# Designing a minibinder against the exodeoxyribonuclease 7 small subunit

How can a small protein grip a helical surface where oily side chains lie among charged ones? The exodeoxyribonuclease 7 small subunit poses this problem, with leucine, valine, methionine and aromatic residues interspersed with glutamate and lysine. Covering a nonpolar patch is generally favorable, but taking a neighboring charge out of water has a cost.

Target sequence: MTDKPVKDMSFEEAMRELEQVVSQLERGDVALEESIKLYERGAALKAQCEEKLKAAEEKVAAITLDRDGQPTGTTPVETD

Starting binder, 68 residues: SNRIVREARKALDKVLEAAPGPEDKEIRLIAKSIFVIIMFLVLAGDEEGAEKLLNRFKSFAEEVIKNQ

The two are predicted to dock like this:
């Protein structure tokens, strides 16, 4: 875990830390106060990851969803 | 246990099996990332958000498999 602000993390850094947050929450061996802090940090990490992931998903979706020979001329992923 | 997590795990496993090579690192990173986000959403009680992301993840996994 780093002291770096979440907004300054790379995608890989944010994902690594989010995985640790999930692991700790899933085990359930942290105090209530710490659990609240983990959920708050997890929400911030998720938001950072989603921003970067959206761009990566569009890249992969363009490769995969365009296989049908452009039935619409747009990629469905940009709407949801 | 949780259906959303079980289905997400199944989809993740399919991607990892279908895309094991060094040229597939970005695909595997995307898949692992989506799985972790789904787990967080379930733990946070956002089942609607988790279900939506699961459905997109299943589509992603199927397309990865088709392109192998």
């Amino acid at each position: 875990m780093t002291d770096k602000p979440v907004k300054d993390m790379s995608f890989e850094e944010a994902m690594r830390e989010l995985e640790q947050v999930v692991s700790q929450l899933e085990r359930g061996d942290v105090a209530l106060e710490e659990s609240i802090k983990l959920y708050e940090r997890g929400a911030a990490l998720k938001a950072q990851c989603e921003e970067k992931l959206k761009a990566a998903e569009e890249k992969v979706a363009a490769i995969t969803l365009d296989r049908d020979g452009q039935p619409t001329g747009t990629t469905p992923v940009e709407t949801d | 246990s949780n259906r959303i997590v079980r289905e997400a795990r199944k989809a993740l496993d399919k991607v990892l099996e279908a895309a094991p090579g060094p040229e597939d690192k970005e695909i595997r990173l995307i898949a692992k990332s989506i799985f972790v986000i789904i787990m967080f959403l379930v733990l946070a009680g956002d089942e609607e958000g988790a279900e939506k992301l699961l459905n997109r993840f299943k589509s992603f996994a199927e397309e990865v498999i088709k392109n192998q």

All structures and binding outcomes here are computer predictions, not measurements. The binder lays its second helix along the target, with its third helix contributing at the edge. Each candidate carries one binder mutation and is compared with the parent sequence, meaning the best design so far.

## 1. E63->M

What happens when methionine replaces this glutamate on helix 3? The candidate is a better predicted binder and becomes the parent sequence. Binder E63 rests against target T64, whereas M63 has no lasting partner. Elsewhere, binder I27 gains contact with target V60. The benefit may be indirect, coming from a shifted pose or one less negative charge near an acidic target.

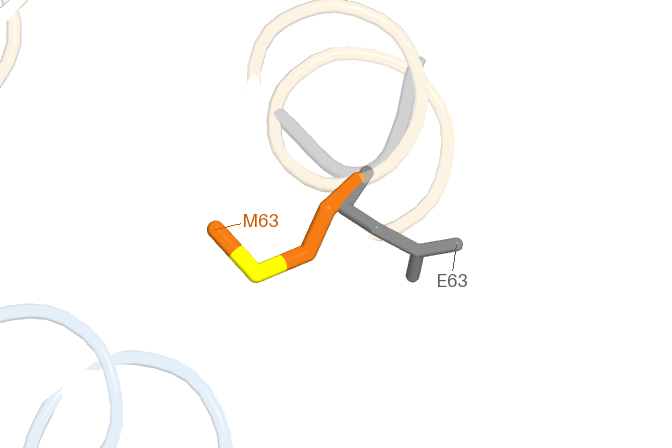
E63->M, with the old binder laid onto the new pose and no target residue near enough to draw; close-ups show old side chains in gray, new ones in orange and target residues in blue. In every panel, a dashed line is a polar contact in that particular model; the discussion ignores those that don't recur across predictions.

## 2. R56->Y

Can tyrosine stand in for arginine on helix 3? The result is a large predicted loss, and the parent sequence stays. Binder R56 pairs with target E57 in the starting design but has no stable contact in the current parent. Y56 both touches and hydrogen-bonds to E57, so the contacts do not explain the loss. Removing a positive charge may matter.

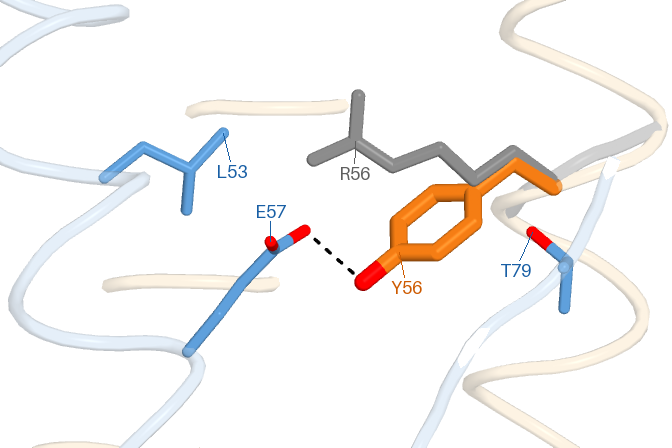
R56->Y with target L53, E57 and T79.

## 3. L29->E

How does glutamate fare in place of this helix 2 leucine? It is predicted to be very damaging and is dropped. Binder L29 lies against target F11, E12 and M15, which E29 only grazes. Binder R56 gains target L53, but binder I27 and F40 lose target V60 and K46, respectively. A carboxylate probably suits neither the oily patch nor the neighboring glutamate.

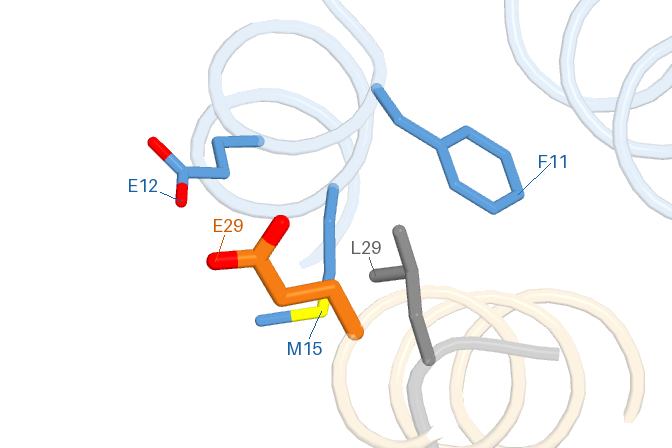
L29->E with target F11, E12 and M15.

## 4. R56->W

What does tryptophan do at position 56? This candidate is a far poorer predicted binder, so arginine remains. R56 has no persistent partner in the parent sequence, and W56 cannot be placed reliably against the target. Both aromatic replacements remove a flexible cation and add a rigid ring, and either change could be responsible.

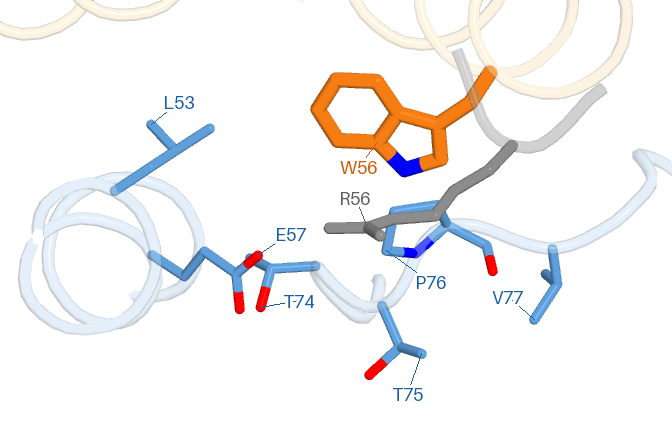
R56->W with target L53, E57 and T74 through V77.

## 5. F40->S

Can serine replace the phenylalanine on helix 2? A large predicted loss follows, and the mutation is discarded. Binder F40 nestles among target L18, V22, Y39, G42, A43 and K46, while the serine candidate has no dependable bound arrangement. A small polar side chain presumably leaves this largely nonpolar pocket unfilled.

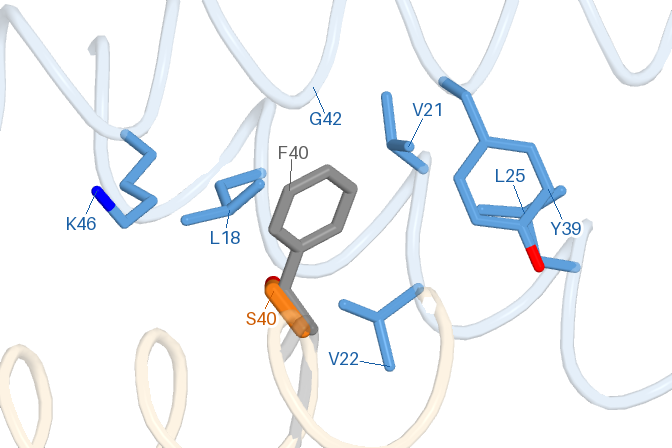
F40->S, laid onto the earlier design's pose, with target L18, V21, V22, L25, Y39, G42 and K46.

## 6. S33->A

What follows from removing this hydroxyl on helix 2? The mutation is predicted to be advantageous and joins M63 in the parent sequence. Binder S33 and A33 both touch target F11 and M15, so the partners are unchanged. Alanine probably avoids burying a polar group against these oily residues, and it also favors a helix more than serine does.

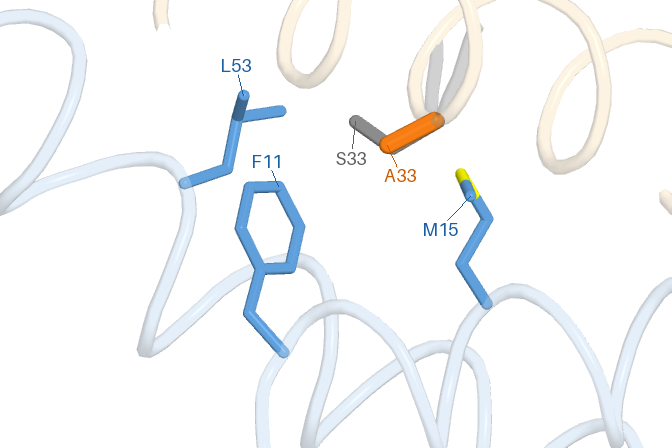
S33->A with target F11, M15 and L53.

## 7. I37->W

How does tryptophan compare with isoleucine at this point on helix 2? It is predicted to be very harmful and is not kept. Binder I37 fits against target K46 and C49, but with W37 the placement of the binder becomes uncertain. The indole is plausibly too bulky for a spot where the helices lie close together.

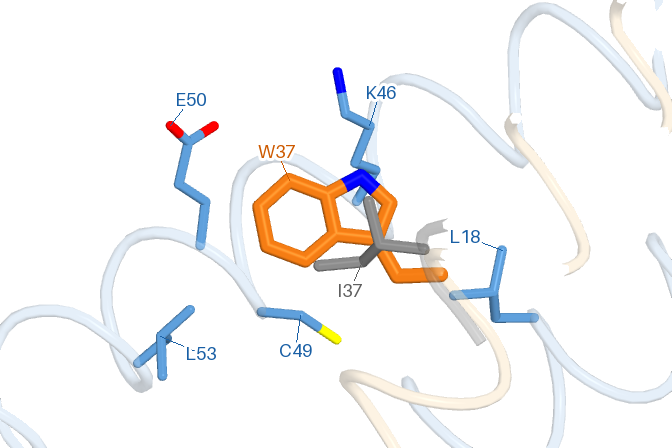
I37->W with target L18, K46, C49, E50 and L53.

## 8. I34->Y

What does tyrosine do at position 34 of helix 2? It brings a predicted gain and enters the parent sequence. Binder I34 touches target L53. Y34 keeps that contact and reaches target E57, lying against it and forming a hydrogen bond, while binder F60 also gains E57. A ring with a polar tip seems well matched to this boundary between oily and charged surface.

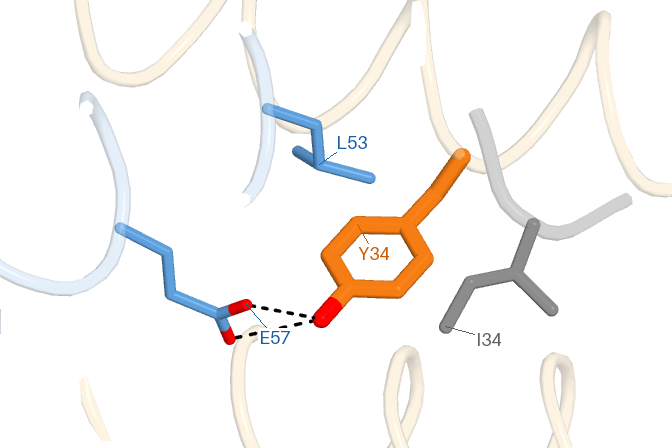
I34->Y with target L53 and E57.

## 9. F60->Y

Does adding a hydroxyl to this helix 3 ring matter? Predicted binding is about the same, and the parent sequence keeps phenylalanine. Binder F60 leans on target E57, whereas Y60 only brushes it. That contact appears to contribute little, and a nearby glutamate does not guarantee tyrosine a hydrogen bond.

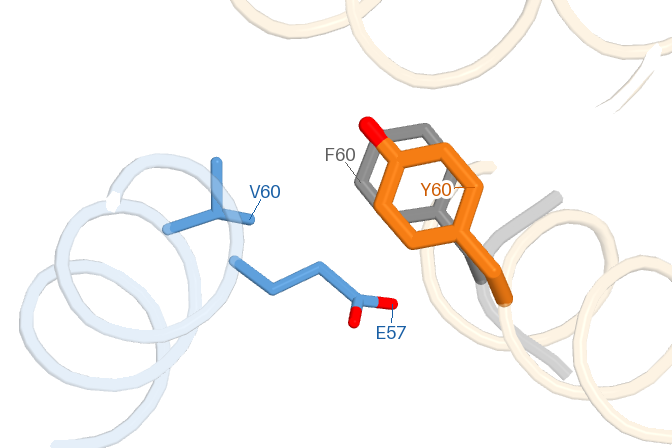
F60->Y with target E57 and V60.

## 10. F40->D

What if position 40 holds aspartate? The candidate is a much poorer predicted binder and is set aside. Binder F40 fills the pocket bounded by target L18, V22, Y39, G42, A43 and K46, while D40 yields no trustworthy complex. Even with a lysine nearby, aspartate fares as serine does, suggesting that the pocket needs nonpolar bulk.

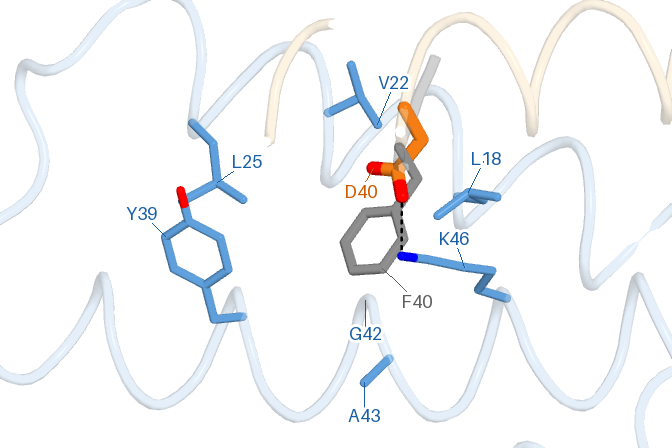
F40->D with target L18, V22, L25, Y39, G42, A43 and K46.

## 11. I30->M

Can methionine take over from this helix 2 isoleucine? The swap is predicted to be tolerated, without an advantage, so I30 stays. Both binder side chains cover target L53, A56, E57 and V60, although binder Y34 and F60 no longer nestle against E57 in the candidate. The patch seems to accept either hydrophobic shape.

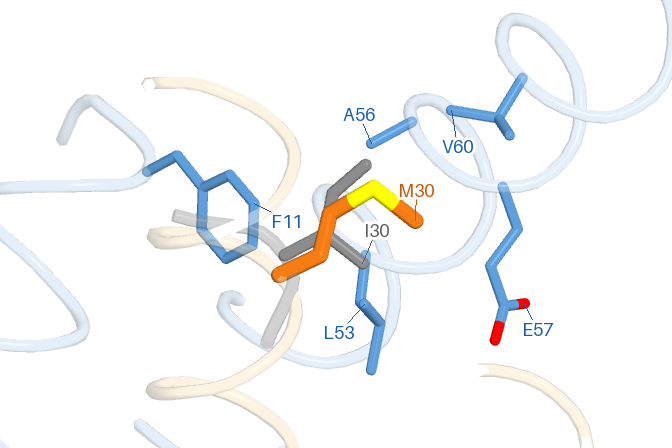
I30->M with target F11, L53, A56, E57 and V60.

## 12. K25->R

Does the choice of cation matter at position 25 of helix 2? The mutation is predicted to be harmless but brings no gain, and lysine remains. Binder K25 only skims target E12, and R25 finds no regular partner. Both probably spend most of their time in water.

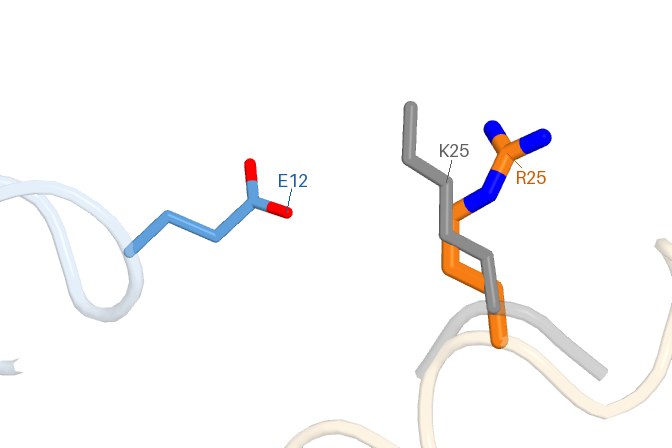
K25->R with target E12.

## 13. K25->E

What about reversing the same charge? Predicted binding is again essentially unchanged, as is the parent sequence. The glancing contact of binder K25 with target E12 gives way to a close approach of like charges. Water may screen the repulsion at this edge of the interface.

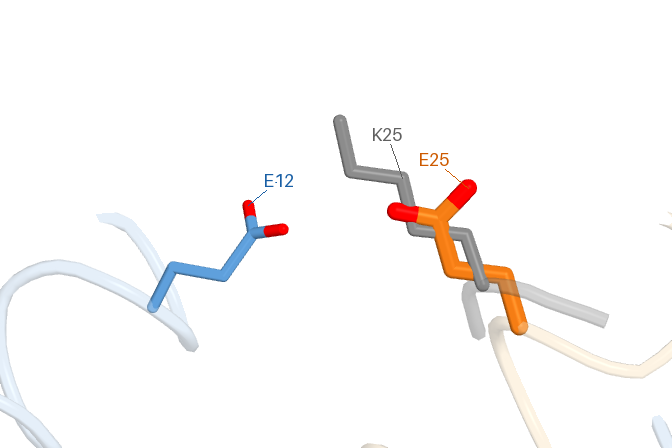
K25->E with target E12.

## 14. L29->Y

How does an aromatic ring fare at position 29? It is predicted to be harmful, so leucine stays. Binder L29 touches target F11, E12 and M15, while Y29 retains E12 and M15 but loses F11. The flat ring apparently fits this patch less well than a branched aliphatic group.

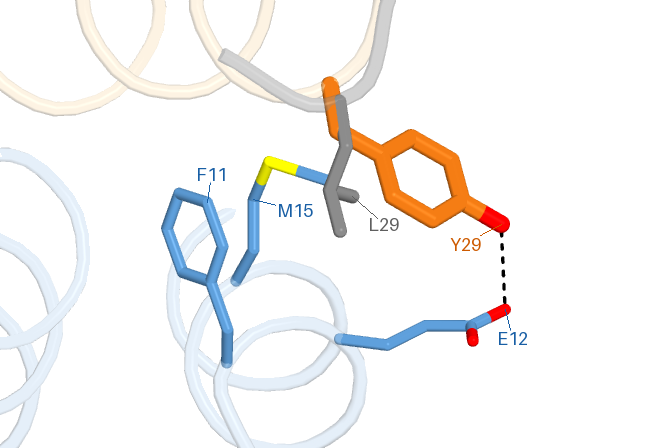
L29->Y with target F11, E12 and M15.

## 15. L29->A

And what does alanine do there? The outcome is a predicted loss, and it is not carried forward. Where binder L29 covers target F11, E12 and M15, A29 scarcely reaches F11 and M15. All three replacements weaken contact with F11, suggesting that leucine's fit matters, with glutamate's charge a likely extra penalty.

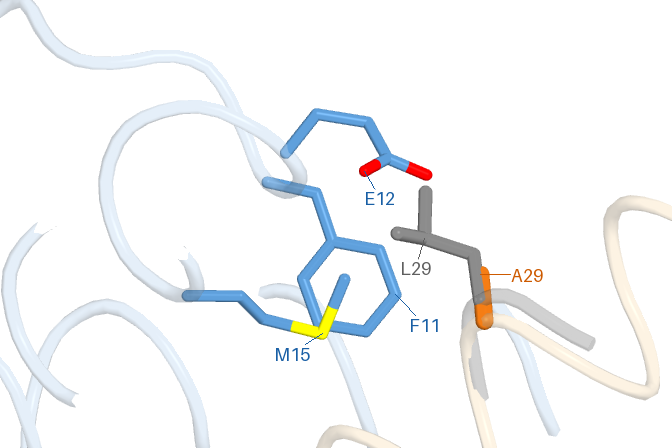
L29->A with target F11, E12 and M15.

## 16. V36->A

What comes of shortening this helix 2 valine? The change is predicted to be tolerated, with no gain to justify keeping it. Binder V36 touches target L18 and E19, and A36 keeps only L18. Binder F40 trades target V22 for L25, so a small adjustment in packing may compensate.

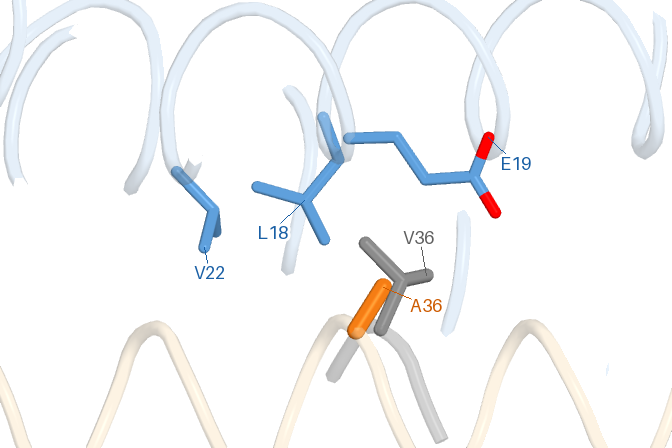
V36->A with target L18, E19 and V22.

## 17. E26->I

How does isoleucine compare with glutamate near the start of helix 2? The candidate is predicted to bind about as well, and the parent sequence stands. Binder E26 touches target A56, and I26 adds target V60, while binder F60 loses target E57. The added nonpolar contact may be too peripheral to count.

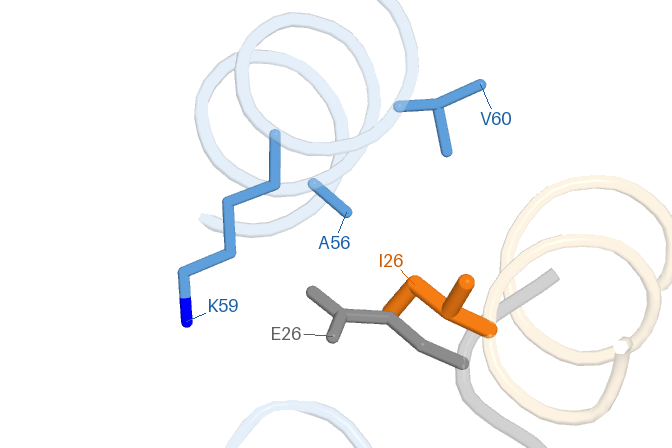
E26->I with target A56, K59 and V60.

## 18. E26->V

Does valine behave differently there? It too is predicted to be harmless without being helpful, so glutamate remains. Binder E26 rests on target A56, whereas V26 makes only faint contact with A56 and V60. Neither the charge nor close packing seems essential at this position.

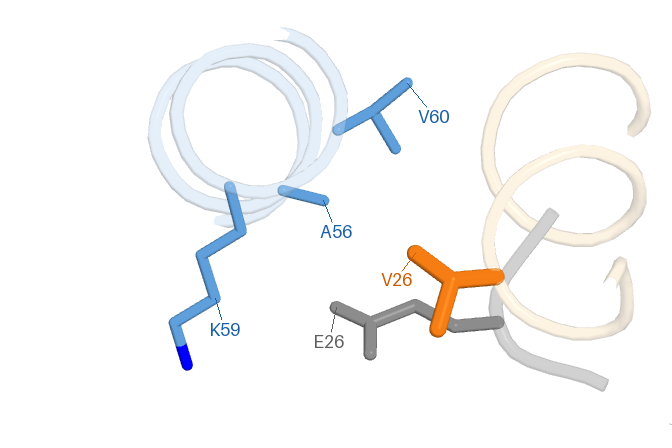
E26->V with target A56, K59 and V60.

## 19. V36->E

What happens when position 36 becomes acidic? There is no appreciable predicted change, and valine is retained. Like V36, binder E36 touches target L18 and E19, now bringing a like charge close to E19. Binder A33 loses target M15, and binder F40 again trades target V22 for L25. Glutamate may pack with its carbon stem while its charged tip stays wet.

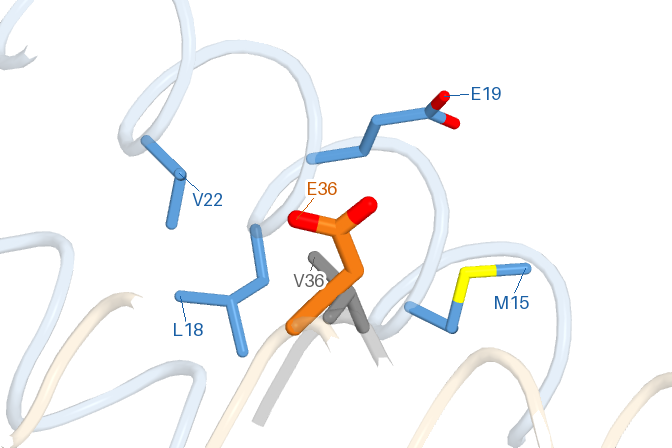
V36->E with target M15, L18, E19 and V22.

## What this target wants

The best design carries S33->A/I34->Y/E63->M. It is a far better predicted binder than the starting design, and its interface is modelled with confidence.

Final sequence: SNRIVREARKALDKVLEAAPGPEDKEIRLIAKAYFVIIMFLVLAGDEEGAEKLLNRFKSFAEMVIKNQ

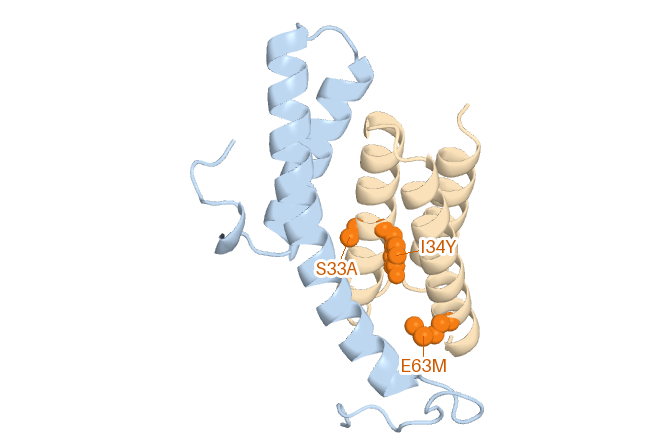
The whole final complex, with the target in pale blue, the binder in pale orange and the side chains that differ from the start as orange spheres.

The predictions favor a closely fitted, mostly hydrophobic face on binder helix 2. It needs a large nonpolar group such as F40 in the pocket around target L18, V22 and Y39, and a compact one such as I37 against target K46 and C49. Binder L29 and the small, nonpolar A33 suit target F11 and M15, while isoleucine or methionine at binder position 30 covers the patch from target L53 to V60. Binder M39, L41, L43 and A44 extend this face but are untested.

Beside target E57, the predictions favor binder Y34, with its ring and hydroxyl, and R56, which forms a salt bridge with E57 in the final design. Methionine is preferred to glutamate at binder position 63, apparently for indirect reasons. Binder positions 25, 26, 36 and 60 accept the replacements tried without benefiting from them.

The binder changes to avoid, by these predictions, are small polar or acidic residues at 40, tryptophan at 37, tyrosine or tryptophan at 56, and alanine, tyrosine or especially glutamate at 29.